Q: How does a small protein grip a site where greasy side chains and exposed backbone lie among charges of both signs? The target is a zinc-binding protein from a Thorarchaeota archaeon, and the binder is a 70-residue helical minibinder.

Target: MSDAKKIVIPCSGIGKAFGTVAREATYQLTETSHSDEFRTMCLPLLVAGDQEAVSLVQNSHVYTIDGCPKKCATLCIERIGVKVTKEVMVPKVLAANTEHKPDSLRNIGDGGRLLAKDIVQIILGDGCDEYE

Starting binder: QYYLYGEPITREQIIRRIRRRARNASPRAQRAIRRIINYARREGAFHTLQNLYGWLEDERFEAELARYNQ

A model of the two together, with the target as the first chain:
């Protein structure tokens, strides 16, 4: 814990499958083999002004996953004076790999889980040799 | 007009759903959820309620709240 933490924050409107994809990617990073490297933060708690959440984000390397062009997670982080380390836009990731389309709004299926994996790989910096 | 998975929903309807999912949460989680609801009502921030509902439906909100004290 001596280094600045890496925090991945999804901004998820539940009116679109991309929000669920963003949360799935977050869980893959924070609940799998990378759990010693990445934490997450519940964006609603941050915007409601929780002091521990604000302090943690202000002292961390922040990665955002936004499901739409409004970039709500990125803007919320920038409003508290933090420069986002990397921002990921889910529709752009899908456009680069259209086979990973979510099945439905409520159930993202195998396509959505693969899309979440694409996002994870972008955040980890490992995405450049997927199709050799 | 606000939507939950493509179905129209009012702000008060999503708050009721959030409260229902929060009933078995710890007192700390319930206080945090109440704070978020109060913020969303004051600021007119429906997307904040949508986000919270997603975390609650995934059953991840309380676990992440507990990690802040680590």
């Amino acid at each position: 814990m001596s280094d600045a933490k890496k925090i991945v924050i999804p901004c998820s409107g539940i009116g679109k499958a991309f929000g669920t994809v963003a949360r799935e990617a977050t869980y893959q990073l924070t609940e799998t083999s990378h759990s010693d490297e990445f934490r997450t933060m519940c964006l609603p708690l941050l915007v409601a002004g929780d002091q521990e959440a604000v302090s943690l984000v202000q002292n961390s390397h922040v990665y955002t996953i936004d499901g739409c062009p409004k970039k709500c997670a990125t803007l919320c982080i920038e409003r508290i004076g933090v420069k986002v380390t990397k921002e990921v836009m889910v529709p752009k990731v899908l456009a680069a790999n259209t086979e990973h389309k979510p099945d439905s709004l409520r159930n993202i299926g195998d396509g959505g889980r693969l899309l979440a994996k694409d996002i994870v790989q972008i955040i980890l910096g490992d995405g450049c040799d997927e199709y050799e | 007009q606000y939507y939950l998975y493509g179905e129209p929903i009012t702000r008060e309807q999503i708050i009721r759903r959030i409260r229902r999912r929060a009933r078995n949460a710890s007192p700390r989680a319930q206080r945090a959820i109440r704070r978020i609801i109060n913020y969303a009502r004051r600021e007119g921030a429906f997307h904040t309620l949508q986000n919270l509902y997603g975390w609650l439906e995934d059953e991840r909100f309380e676990a992440e709240l507990a990690r802040y004290n680590q």

A: In general, by covering nonpolar surface while giving polar groups suitable partners. Every structure and binding outcome here comes from computation, with nothing measured. Each trial is compared with the reference, the best design so far.

Q: Trial 1 makes the swaps L52S and L65S. Binder L52 in helix 3 rests on target P44, while L65 in helix 4 grazes target L45. What happens?

A: Predicted affinity is far lower, and no reliable binding arrangement emerges. Small, polar serines probably weaken the interface or the binder's own core.

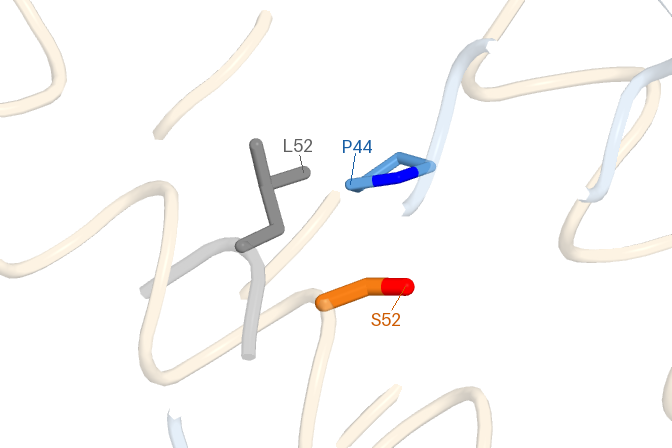
L52S near target P44, with the old side chain gray, the new one orange and target residues blue. Here and below, any dashes link polar atoms that lie close in one sampled model; the discussion ignores those that don't recur across predictions.

Q: Trial 2 pairs T48M with W55V in helix 3. T48 touches target P44, and W55 lies against target P10, Y27, T40 and C42.

A: The pair gives far lower predicted affinity, and the binder cannot be placed with confidence. Valine may be too small to replace tryptophan, though neither swap is isolated.

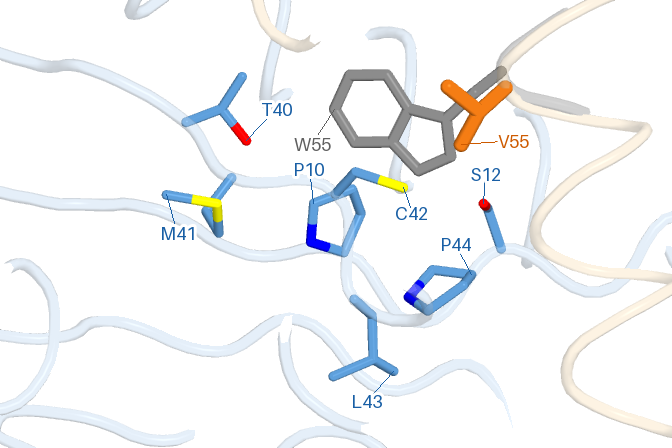
W55V among target P10, T40, C42 and P44.

Q: Trial 3 combines Q50F and R67E. Q50 in helix 3 touches target I14, and R67 in helix 4 lies against target R39, making a backbone hydrogen bond.

A: Predicted affinity is lower. F50 still meets target I14, but E67 has no lasting contact, which may outweigh removing the like-charge pairing.

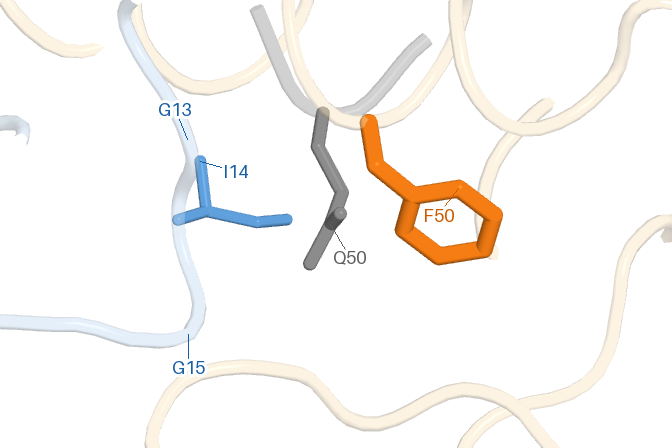
Q50F beside target G13, I14 and G15.

Q: In trial 4, Y39W accompanies Q50L. Y39 in helix 2 covers target V47 and A48, and Q50 touches target I14.

A: This lowers predicted affinity. Both replacements keep their partners, but hydrogen bonds from binder Y5 and Y68 to the target backbone disappear, suggesting a shifted fit.

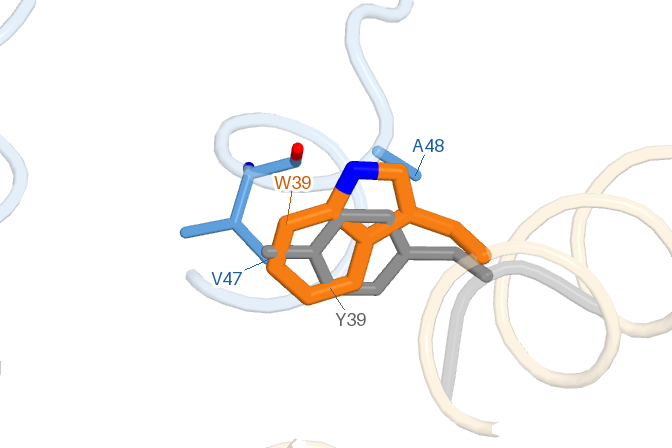
Y39W beside target V47 and A48.

Q: What about R60K in trial 5? R60 in helix 4 leans on target Y27 and forms a salt bridge with target E31.

A: Predicted affinity is essentially unchanged, so the reference stays. Lysine preserves both interactions, suggesting that either long, positive side chain serves.

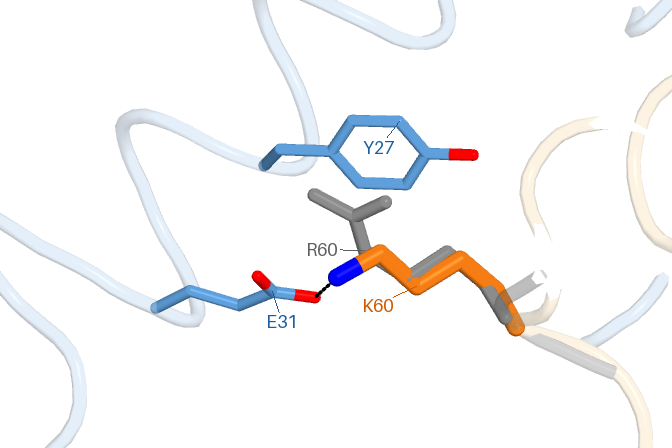
R60K with target Y27 and E31.

Q: Trial 6 brings L4I and W55F. Loop residue L4 touches target I14, and W55 spans target P10, Y27, T40 and C42.

A: The result is lower predicted affinity. I4 keeps its contact, while F55 rests only on target M41 and C42, and binder D58 and R60 lose interactions nearby. The smaller ring may be responsible.

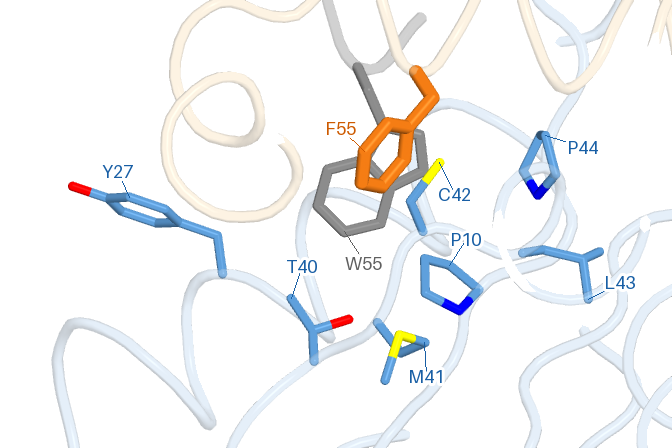
W55F amid target P10, Y27, M41 and C42.

Q: Trial 7 is Y39L alone, replacing the ring over target V47 and A48.

A: Predicted affinity comes out lower. Leucine touches the same residues, so the contacts offer no clear explanation.

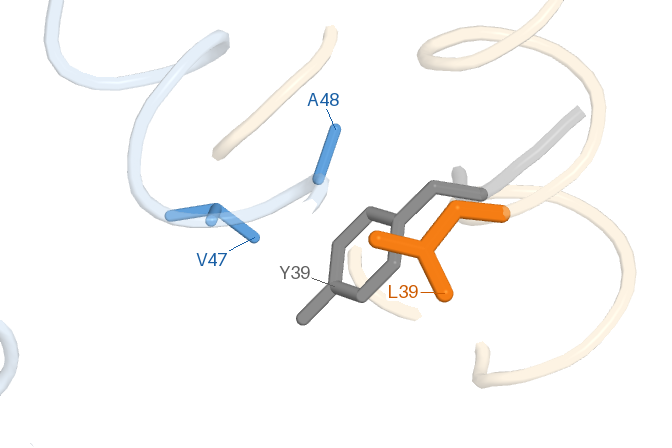
Y39L next to target V47 and A48.

Q: Trial 8 is Y68M in helix 4. Y68 contacts target M41 and L45 and hydrogen-bonds to the backbone of target C42.

A: Predicted affinity is higher, and Y68M enters the reference. Methionine gives up the hydrogen bond but lies against target L45, E52, A53 and L56. Its flexible chain probably fits this helical surface better.

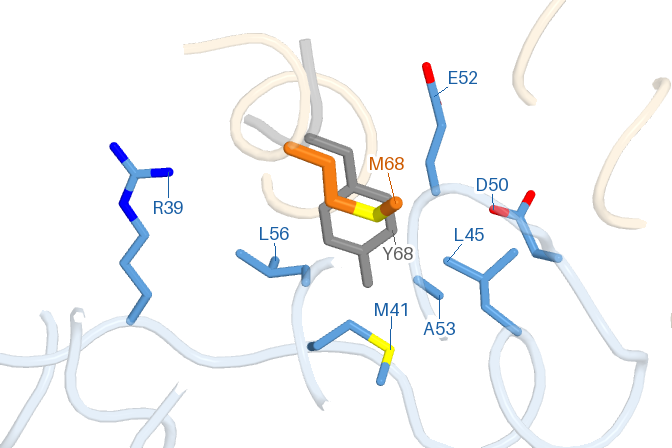
Y68M with target M41, L45, E52, A53 and L56.

Q: Trial 9 joins D58V and F61W. D58 in helix 3 forms a salt bridge with target R23 and a hydrogen bond with target Y27. F61 in helix 4 touches target C42.

A: Predicted affinity is much lower, with no dependable model of the complex. Valine cannot make those polar interactions, and tryptophan may crowd the site, so either could be the cause.

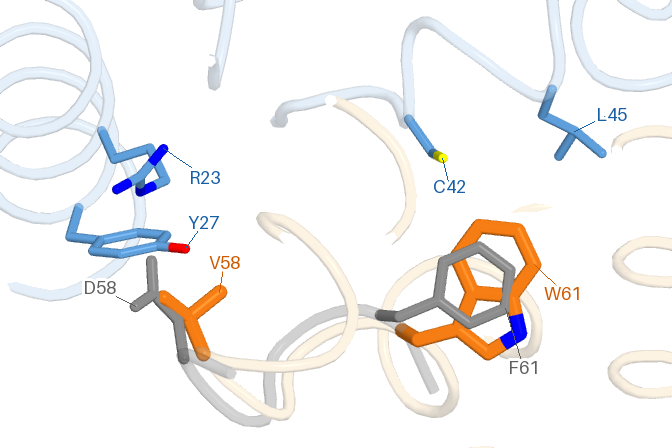
D58V and F61W near target R23, Y27 and C42.

Q: Trial 10 combines R60K with E64Q in helix 4. R60 engages target Y27 and E31, and E64 touches target T40.

A: Both swaps are kept, as predicted affinity is higher. K60 retains its partners, while Q64 adds contact with target M41 and C42, hydrogen-bonding to the latter's backbone. Since R60K alone is neutral in trial 5, E64Q probably supplies the gain, perhaps partly by removing a negative charge near target E31.

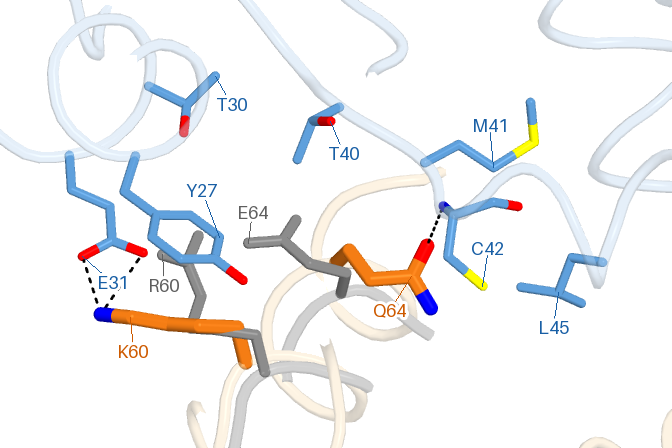
R60K and E64Q facing target Y27, E31, T40, M41 and C42.

Q: Trial 11 is R67F. R67 now hydrogen-bonds to the backbone of target T30 and S35, close to the positive target R39.

A: Predicted affinity is lower. Phenylalanine settles against target R39, but its ring cannot donate those hydrogen bonds, a likely cost.

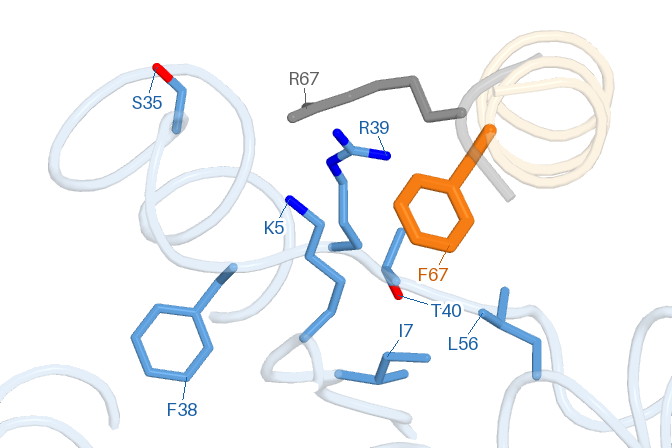
R67F near target S35, F38 and R39.

Q: And R67V in trial 12, replacing that same backbone-bonding arginine?

A: It also lowers predicted affinity. Valine only brushes target R39 and T40, suggesting that reach and hydrogen-bond donors matter here.

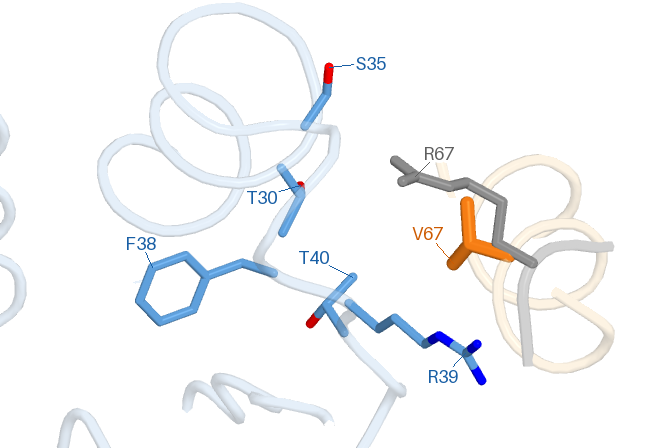
R67V near target T30, S35, R39 and T40.

Q: Trial 13 pairs W55M with R67E. W55 now covers target P10, R23, Y27, T40, M41 and C42 and hydrogen-bonds to target S12. R67 has its bonds to the target backbone.

A: Far lower predicted affinity follows. M55 touches just target C42 and P44, and E67 makes only a backbone hydrogen bond with target R39. Both swaps plausibly contribute.

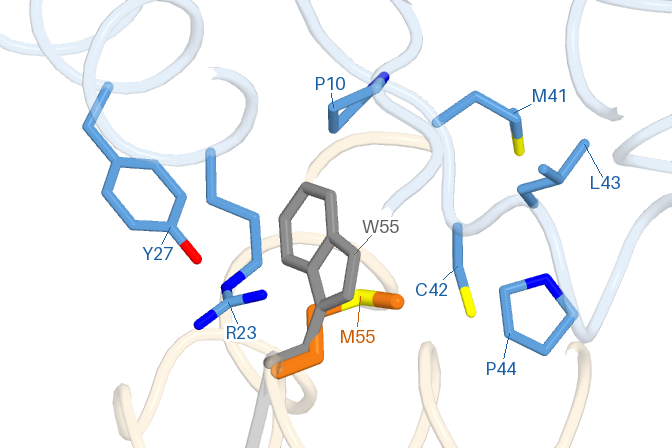
W55M among target P10, Y27, C42 and P44.

Q: Trial 14 makes M68L and N69F. M68 rests on target L45, E52, A53 and L56, while loop residue N69 skims target E52.

A: Predicted affinity is far lower. L68 moves to target M41 and C42, F69 takes over target L45, and binder W55 and D58 lose interactions with target Y27. The pair seems to reseat the binder.

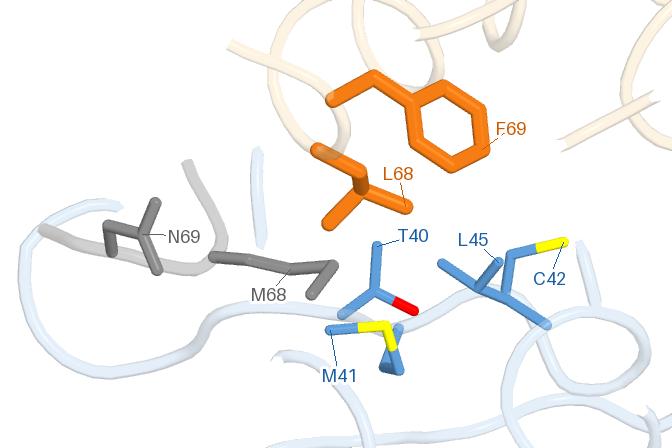
M68L and N69F near target M41, C42 and L45, with the old binder laid onto the new pose.

Q: Trial 15 is W55D alone, at the ring spanning target P10, R23, Y27 and T40 through C42.

A: That makes predicted affinity much lower. Aspartate hardly reaches the target, and probably leaves a gap while placing a charge in largely nonpolar surroundings.

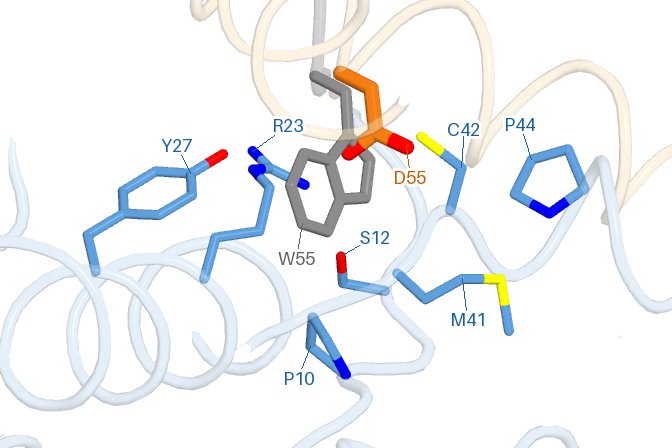
W55D amid target P10, R23, Y27 and C42.

Q: Trial 16 couples L65I with R67E. L65 grazes target L45, and R67 bonds to the backbone of target T30 and S35.

A: Predicted affinity is far lower, even though I65 meets target L45 more fully and E67 forms a salt bridge with target R39. Losing arginine's hydrogen bonds, along with binder Q64's bond to target C42, may outweigh those gains.

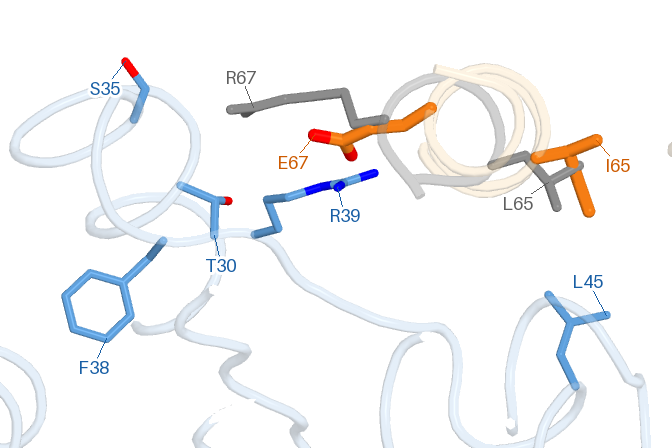
R67E and L65I with target T30, S35, R39 and L45.

Q: Trial 17 introduces R35L and T48Y. R35 in helix 2 forms a salt bridge with target D50, and T48 touches target P44.

A: Predicted affinity is higher, and both join the reference. L35 lies on target A48 and D50, Y48 spreads across target L43, P44 and V47, and binder R28 takes up the salt bridge. Broader nonpolar coverage probably helps, but the credit cannot be divided.

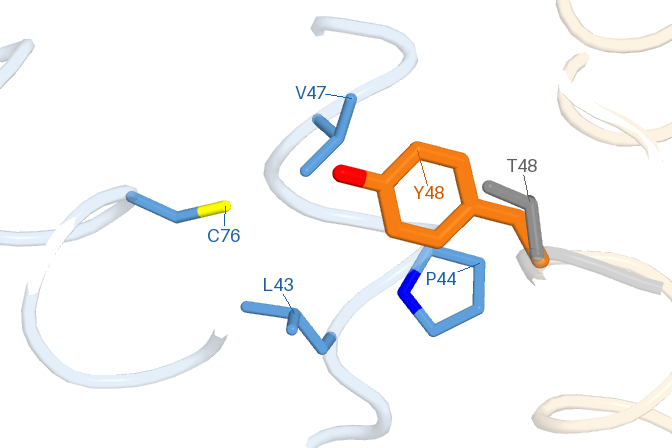
T48Y beside target L43, P44, V47 and C76.

Q: Trial 18 makes L35I and M68I. L35 touches target A48 and D50, and M68 now touches target M41, E52, A53 and L56.

A: Together they give much lower predicted affinity. I35 loses target D50, and I68 loses target L56. Isoleucine branches close to the backbone, which may limit its reach or strain these helices.

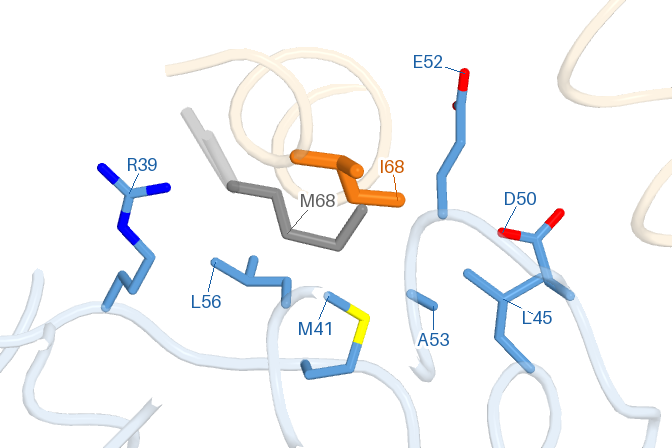
M68I with target M41, E52, A53 and L56.

Q: Trial 19 combines R11M in helix 1 and N38D in helix 2. Neither old residue makes lasting contact with the target.

A: Predicted affinity is higher, so both are kept. Neither new residue engages the target either. Elsewhere, binder Y48 trades target L43 for S12, N69 settles on target E52, and Y5 loses a hydrogen bond. The effect may be indirect, and the contacts do not explain it.

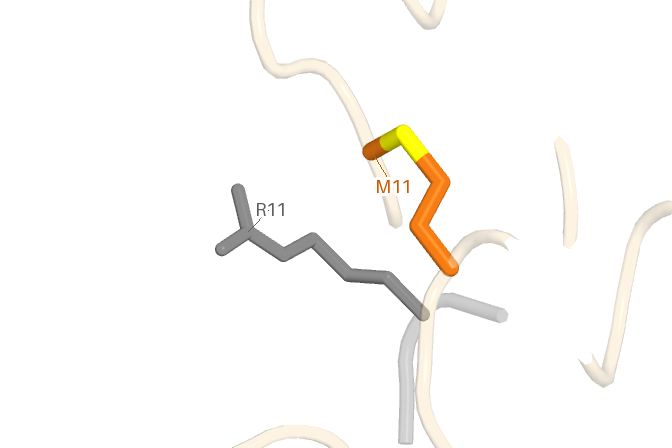
R11M, with no target residue close enough to draw.

Q: Which design is best overall?

A: The one from trial 19, carrying R11M, R35L, N38D, T48Y, R60K, E64Q and Y68M. Its predicted affinity is far higher than the starting binder's, and its interface is modelled with confidence.

Final binder: QYYLYGEPITMEQIIRRIRRRARNASPRAQRAIRLIIDYARREGAFHYLQNLYGWLEDEKFEAQLARMNQ

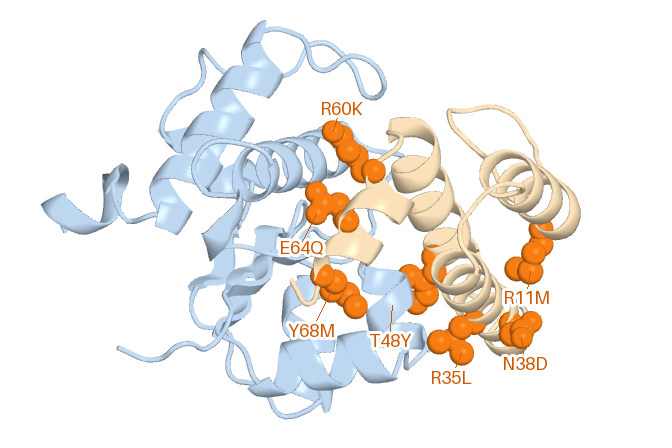
The final complex, with the target pale blue, the binder pale orange and side chains that differ from the start as orange spheres.

Q: So what does this target want from a binder?

A: The predictions favor tryptophan at binder position 55, spanning target P10, Y27 and C42, and flexible methionine at 68, reaching target A53 and L56. Around target P44, V47 and A48, they favor binder Y39 and, as a pair, L35 and Y48.

Among polar groups, they favor glutamine at 64, arginine at 67 near the target backbone, and either lysine or arginine at 60 facing target E31. Binder D58 complements target R23 and Y27, though no swap isolates it.

They argue against shrinking W55, making position 67 acidic or nonpolar, and replacing both L52 and L65 with serine. A new salt bridge or a similarly greasy side chain does not ensure higher predicted affinity if the surrounding fit suffers.